Designing a small helical binder: side chains at the interface

The target is a molybdenum cofactor sulfurase middle domain-containing protein, possibly just one domain of it.

Target sequence: MNAGHFQPVAECGATTQAEAAGYHRQWLIANDSGQWLNRALCPRLAEVSVELRLGYLVLKAPGMLRMDIPLDVIEDDDSVRYSMKVGEQVVDVIDEGELAAAWISNFVQVPCRIMKVHPDTPVAAWPA

Starting binder: SVSRERAEEIAREARAAPSDDEMARVFSDAGRELLRKGIVTVADIALLIRAFNELDFESEEDLEEAQELFYEFIRDVIRRQ

The predicted pose of the binder on its target:
Amino acid sequence: MNAGHFQPVAECGATTQAEAAGYHRQWLIANDSGQWLNRALCPRLAEVSVELRLGYLVLKAPGMLRMDIPLDVIEDDDSVRYSMKVGEQVVDVIDEGELAAAWISNFVQVPCRIMKVHPDTPVAAWPA
Amino acid sequence: SVSRERAEEIAREARAAPSDDEMARVFSDAGRELLRKGIVTVADIALLIRAFNELDFESEEDLEEAQELFYEFIRDVIRRQ
């Protein structure tokens, strides 16, 4: 565990912002095969800093322009809801879209996407 | 789709713009061009992002203003297709 308290995007940088408590591990990075990417598979995730500002999740990384994702977008359309595994658990995720996918793929040099964990299927135990 | 060379040209033209209004116009023109040529994929967007990541700005304020316009451009392209 680094010096921060919360990782809004699992395996990315942590933040000490009190308001991030409700967003701890609410997002994850998945590759095109639907695998969750952790730091073991993708060490550069640790270099992605994540903060909350003015209703946005703010992502930064070395050599990248800043990217903002809206925190509380209402997504209840089944067409953007997908199932994937985190360890042995199957959870539902909502795709954060093409801009976010292009941004993270560019930085980590692996095709991948930013997914929001659906609140109906919280991750019970994140694998090591 | 967008070529690496065209992505770089768009970035240079936007960077050379003398004002935010002119930069927005460069992006609007680029967006119409890209949409006319076909579907803009995640790979295409990544080329555009890479091209803009290579730009150098005189201040953080200039960078933040350009960044906002660039992302509005990308979001508009995605929305219209």

Every structure and every effect on binding described here is a computed prediction, and none is measured.

Round 1. The swaps are I45R+N53S+L63K. In the starting binder, our first lead, Ile45 on helix 3 rests against target Glu98 and Ala102. Binder Asn53 touches target Met64 and hydrogen-bonds to the backbone of target Gly63 and Leu65, which binder Leu63 grazes. The probable effect on binding is a large impairment. No reliable complex emerges, so we cannot read new contacts or blame any one swap.

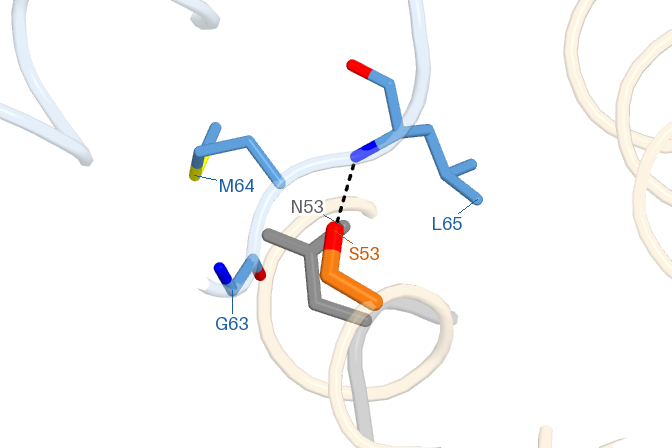
N53S beside target Gly63, Met64 and Leu65, with the old side chain gray, the new one orange and target residues blue. In every panel, a dashed line is a polar contact in that particular model; the description keeps to bonds found in a majority of the models.

Round 2. F70E replaces a ring on binder helix 4 that lies against Leu65, in a target loop. The predicted outcome is a large loss of affinity. The binder has no dependable placement. A carboxylate is costly to take out of water, so it is probably a poor partner for this leucine.

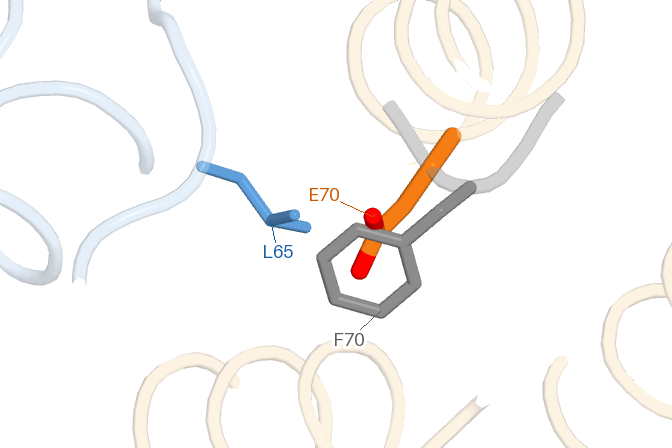
F70E, laid onto the earlier design's pose, with target Leu65.

Round 3. G31E alters a glycine on binder helix 2 that makes no steady target contact. Modelled binding comes out about equal to the current lead's, and the swap is not kept. Glu31 makes no lasting contact either, which presumably explains why the added charge matters so little.

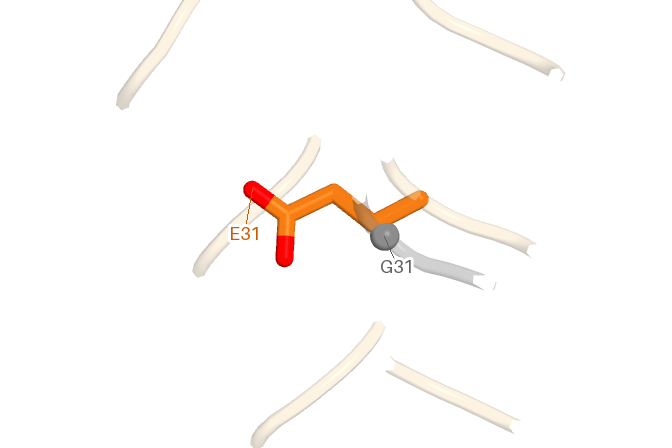
G31E, with no target residue close enough to draw.

Round 4. V42Y+I49M+R50Q changes three residues along binder helix 3. Val42 sits against Glu98, Ala101 and Ala102 of a target helix, Ile49 meets target Ala102 and Trp103, and Arg50 brushes target Asn106 and Gln109. Against the current lead, the trio likely loses heavily on binding. Met49 keeps the same partners and Gln50 hydrogen-bonds to Asn106, but binder Ala46 loses its backbone hydrogen bond to that residue. Tyr42 now lies on target Ala102 and Ser105. Its ring may be too bulky for valine's place, though it is not tested alone.

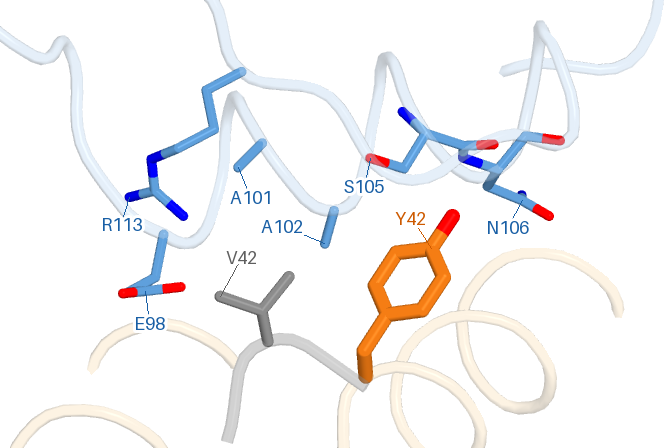
V42Y with target Glu98, Ala101, Ala102, Ser105, Asn106 and Arg113.

Round 5. In F52L+L63F+R75E, binder Phe52 starts out packed against target Leu65, and Leu63 just reaches it. Binder Arg75 touches target Leu99 and hydrogen-bonds to the backbone of target Asp68. Predicted affinity goes down sharply. Leu52 and Phe63 both contact Leu65, while Glu75 keeps Leu99 but loses the hydrogen bond. A negative charge near Asp68 could be unfavorable, but the three effects cannot be separated.

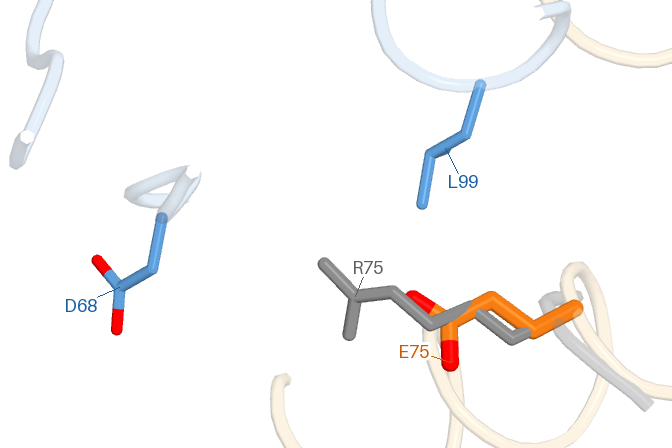
R75E with target Asp68 and Leu99.

Round 6. Y71A shortens a residue on binder helix 4 that touches target Leu65, Arg66 and Leu99 and hydrogen-bonds to the Arg66 backbone. A severe impairment of binding is probable. No trustworthy pose remains. Tyrosine spans the target's loop and helix, and a methyl group presumably supplies neither that reach nor the hydrogen bond.

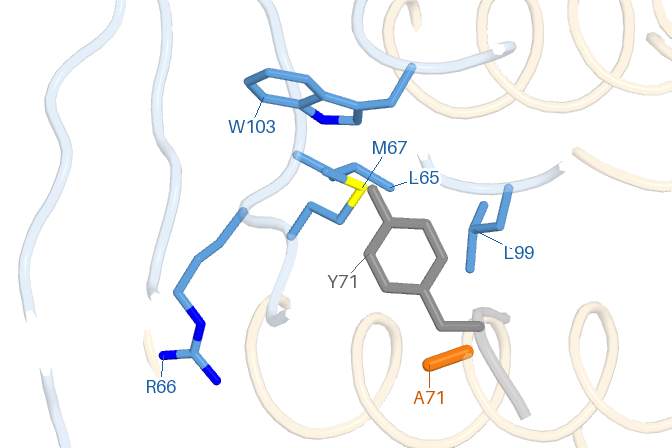
Y71A, laid onto the earlier design's pose, with target Leu65, Arg66, Met67, Leu99 and Trp103.

Round 7. N53S comes alone, at the binder asparagine that touches target Met64 and bonds to the backbone of target Gly63 and Leu65. The predicted outcome is a gain of affinity, and this variant becomes the current lead. Ser53 keeps the Met64 contact and the Leu65 bond. The Gly63 bond goes, as does the one from binder Ala46 to target Asn106, so the contacts do not explain the gain. A shorter side chain may simply fit the loop better. Notice that this swap was also in round 1: a group's result says little about each member.

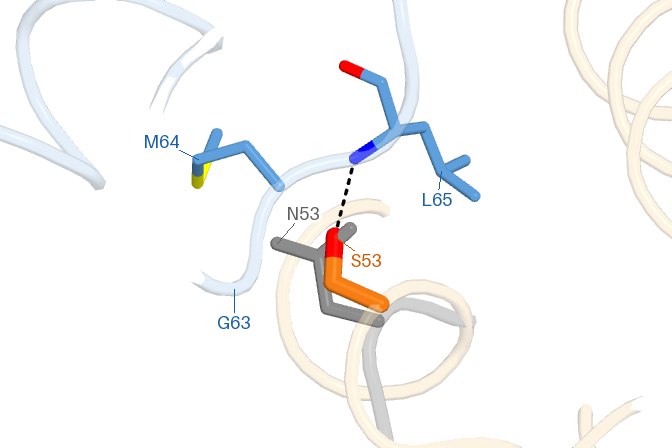
N53S with target Gly63, Met64 and Leu65.

Round 8. R50N replaces the binder arginine that skims target Asn106 and Gln109. Computed binding comes out stronger than for the current lead, so Asn50 is carried forward with Ser53. It only brushes Asn106, and no new bond accounts for the result. Perhaps a short, neutral amide suits this polar edge better than a long, charged chain.

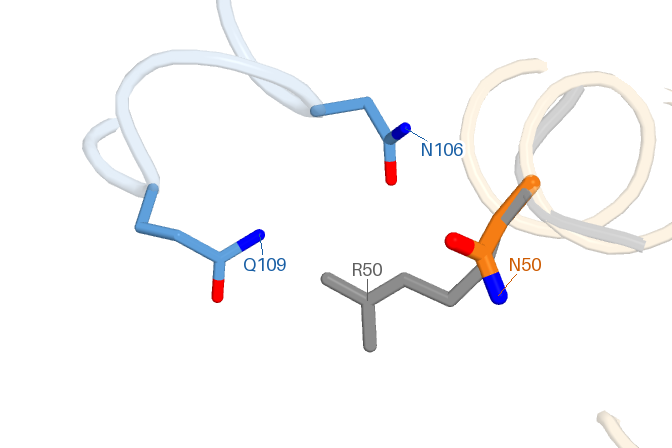
R50N with target Asn106 and Gln109.

Round 9. Q67L acts on binder helix 4, where Gln67 lies against target Leu65 and Arg66 and hydrogen-bonds to the Arg66 backbone. Against the current lead, it likely loses on binding. Leu67 keeps the packing but has no polar group for the bond. Binder Ser53 trades its Leu65 hydrogen bond and Met64 contact for packing on Leu65, and binder Ala46 leaves target Ala102. Binder Arg75 gains a bond to the target Asp68 backbone, which apparently does not make up for the weakened hold on the loop.

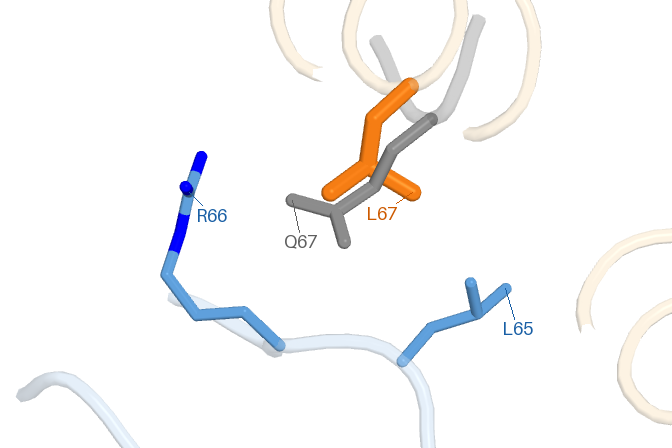
Q67L with target Leu65 and Arg66.

Round 10. Y71F removes just the hydroxyl from binder Tyr71, which in the current lead contacts target Leu65 and Leu99 and bonds to the Arg66 backbone. Predicted affinity falls steeply. Phe71 touches all three residues, but the hydrogen bond is gone. So are the contact of binder Ser53 with target Met64 and a salt bridge from binder Glu64 to target Arg66. We infer that the hydroxyl helps position the binder on the loop, which packing alone cannot do.

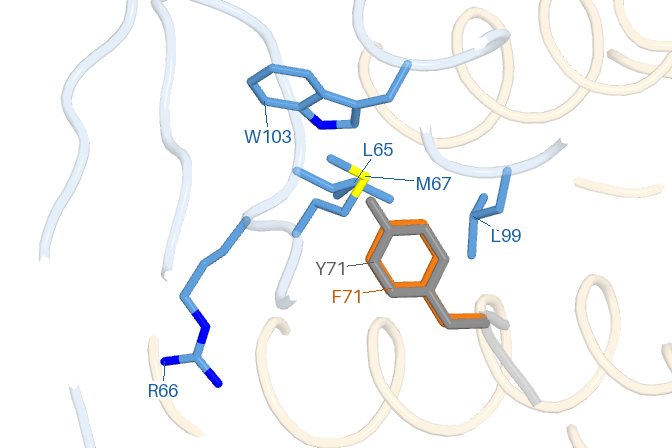
Y71F with target Leu65, Arg66, Met67, Leu99 and Trp103.

Round 11. V42L+I45L+Y71F combines that swap with two on binder helix 3. Val42 touches target Glu98, Ala101 and Ala102, Ile45 touches Ala102, and Tyr71 bridges the target's loop and helix. The probable effect is a major impairment of binding. Leu42 gives up Glu98, Leu45 moves from Ala102 to Glu98, and binder Ala46 loses Ala102. Phe71 again packs without a hydrogen bond. That swap could account for the result by itself, so we learn little about the leucines.

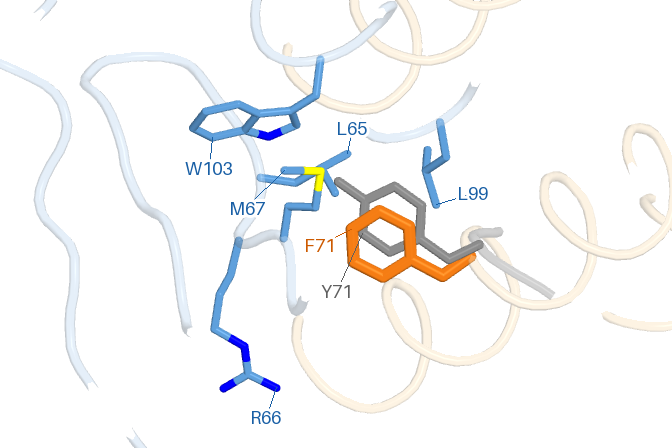
Y71F with target residues Leu65, Arg66, Met67, Leu99 and Trp103.

Round 12. A46T+N50R+Y71R changes binder Ala46, which sits on target Ala102, Asn50, which skims target Asn106, and Tyr71, with its ring contacts and bond to the target Arg66 backbone. A large loss of affinity is predicted. There is no credible complex to inspect. Undoing round 8 and putting a charge between target Leu65 and Leu99 are both plausible causes.

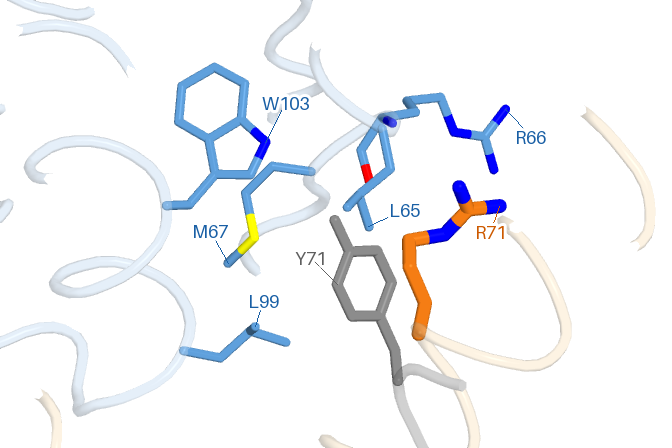
Y71R with target Leu65, Arg66, Met67, Leu99 and Trp103.

Round 13. F52Q puts an amide where binder Phe52 leans on target Leu65. Modelled binding comes out far weaker than for the current lead. The binder adopts a different pose, with Gln52 scarcely reaching target Gly63 and Leu65. This position seems to need a nonpolar side chain.

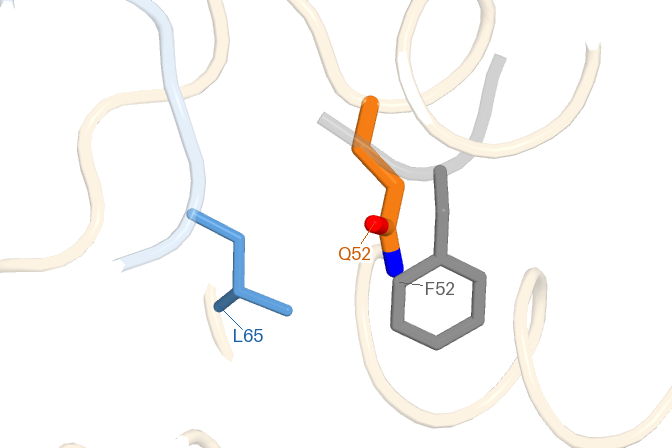
F52Q with target Leu65.

Round 14. F52V replaces the same binder ring, again starting from its contact with target Leu65. Against the current lead, it likely ties on binding, and Phe52 stays. Val52 still packs against the leucine. Read with round 13, this suggests that hydrophobic character matters more here than size or aromaticity.

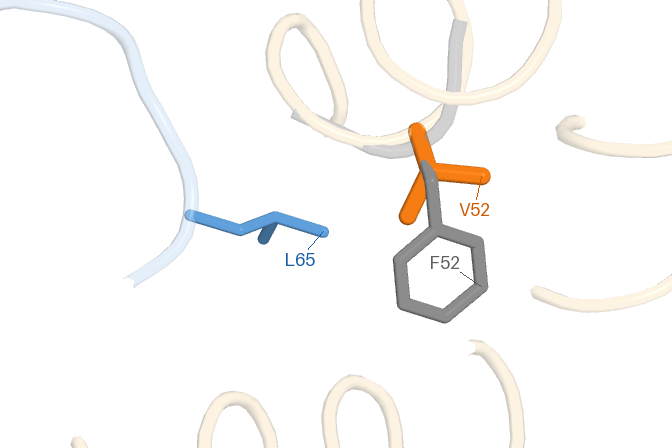
F52V with target Leu65.

Round 15. In I39P+I45L+F52M, Ile39 lies in a binder loop with no steady target contact, Ile45 touches target Ala102, and Phe52 touches target Leu65. Predicted affinity goes up, and all three swaps enter the current lead. Pro39 stays clear of the target, Leu45 shifts to target Glu98, and Met52 only grazes Leu65. Binder Asn50 gains a hydrogen bond to target Asn106. That bond may contribute, and proline may stiffen the loop, but no single swap can take the credit.

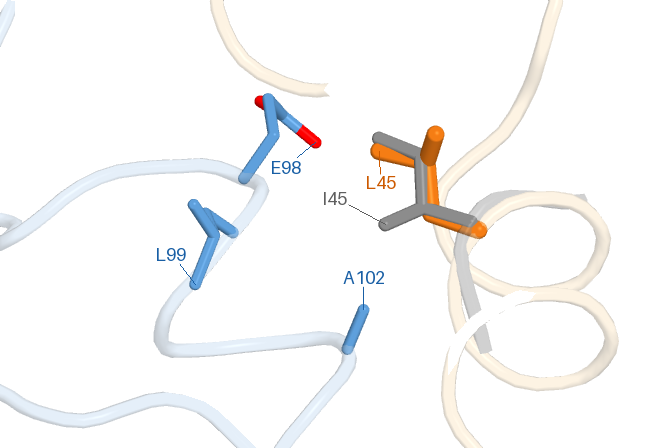
I45L with target Glu98, Leu99 and Ala102.

Round 16. L63F, now alone, enlarges a residue on binder helix 4 that just reaches target Leu65. The probable result is impaired binding. Phe63 does pack against Leu65, but binder Asn50 loses its bond to target Asn106 and binder Glu64 its salt bridge to target Arg66. The ring may nudge the binder aside, buying one contact at the cost of polar pairings elsewhere.

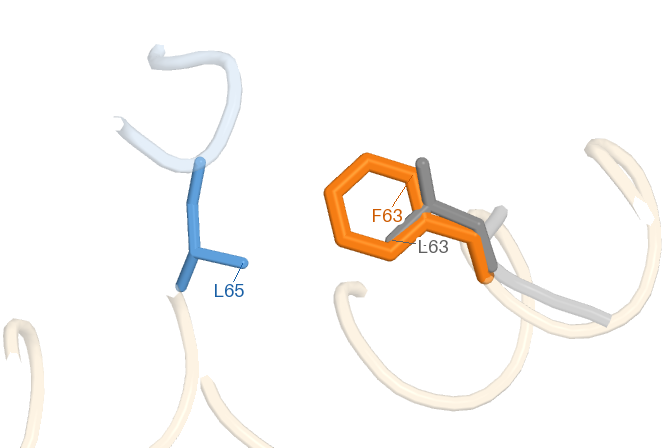
L63F with target Leu65.

Round 17. L45H+A46K+R75I replaces binder Leu45 and Ala46, which rest on target Glu98 and Ala102 respectively, and Arg75, now in only slight contact with target Leu99. The predicted outcome is a heavy loss of affinity. No reliable pose is found. A long, charged lysine may not fit where two alanines meet, although the other swaps could be responsible.

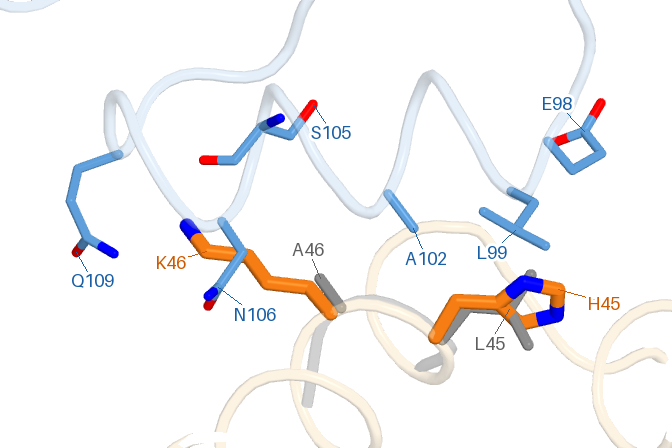
A46K and L45H, laid onto the earlier design's pose, with target Glu98, Leu99, Ala102, Ser105, Asn106 and Gln109.

Round 18. I78V trims one carbon from a residue on binder helix 4 that touches target Glu98 and Leu99. Computed binding comes out weaker than for the current lead. Val78 keeps Glu98 but no longer reaches Leu99, and the bond from binder Asn50 to target Asn106 disappears. Isoleucine's extra length probably helps complete the hydrophobic cover over Leu99.

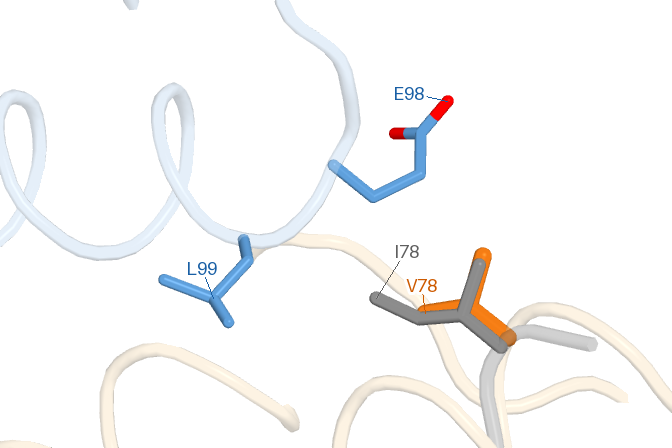
I78V with target Glu98 and Leu99.

Round 19. V42H+Q67I+Y71W changes binder Val42, on target Glu98, Ala101 and Ala102, along with Gln67 and Tyr71. Both of those touch target Arg66 and bond to its backbone, and Tyr71 also meets target Leu65 and Leu99. Against the current lead, the trio likely loses on binding by a wide margin. His42 hydrogen-bonds to Glu98 but leaves both alanines, and Ile67 packs on Leu65 and Arg66 without a bond. Trp71 keeps its bond but exchanges Leu65 for target Met67. Binder Leu45 and Ser53 gain packing while Ala46 and Asn50 lose it. The missing Gln67 bond echoes round 9, but the cause is not isolated.

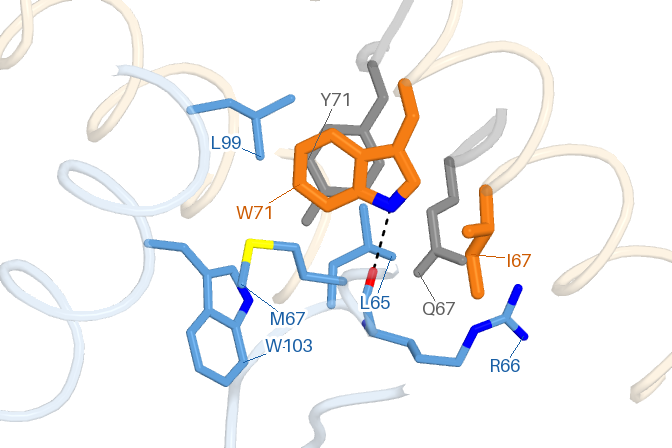
Y71W and Q67I with target Leu65, Arg66, Met67, Leu99 and Trp103.

The best design is the one from round 15, carrying I39P+I45L+R50N+F52M+N53S. It is predicted to bind far better than the starting binder, with a confidently modelled interface.

Final binder: SVSRERAEEIAREARAAPSDDEMARVFSDAGRELLRKGPVTVADLALLINAMSELDFESEEDLEEAQELFYEFIRDVIRRQ

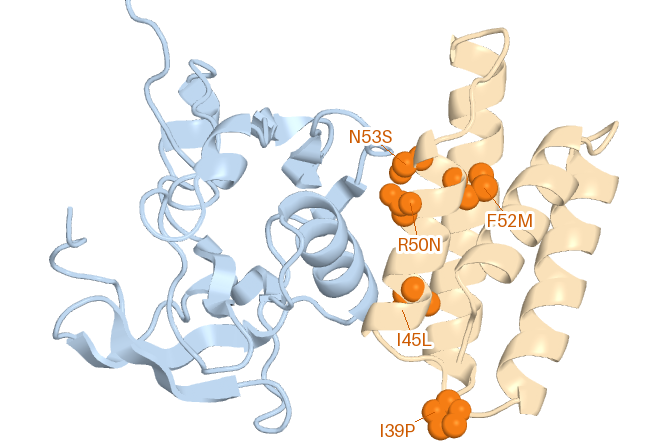
The whole final complex, with the target pale blue, the binder pale orange and the side chains that differ from the start as orange spheres.

What does this target want? Along its loop from Gly63 to Arg66, the predictions favor hydrogen bonds to the backbone, supported by nonpolar packing on Leu65. Binder Tyr71 and Gln67 bond to the Arg66 backbone, the small Ser53 bonds to that of Leu65, and Glu64 pairs with the Arg66 side chain. Binder position 70 is best left as phenylalanine, while 52 accepts hydrophobic side chains of different sizes.

On the target helix from Glu98 to Asn106, the predictions favor compact nonpolar residues. Binder Val42, Leu45, Ala46 and Ile49 together cover target Glu98, Ala101, Ala102 and Trp103, while binder Tyr71, Ile74 and Ile78 gather around target Leu99. A short amide at binder position 50 suits target Asn106.

The predictions argue against removing the hydrogen-bonding groups at binder positions 67 and 71, placing glutamate at 70 or glutamine at 52, adding a ring at 63, and shortening Ile78. Larger or charged residues at 42 and 46, and charged or polar ones at 45, also look unpromising, though that evidence comes only from combined swaps.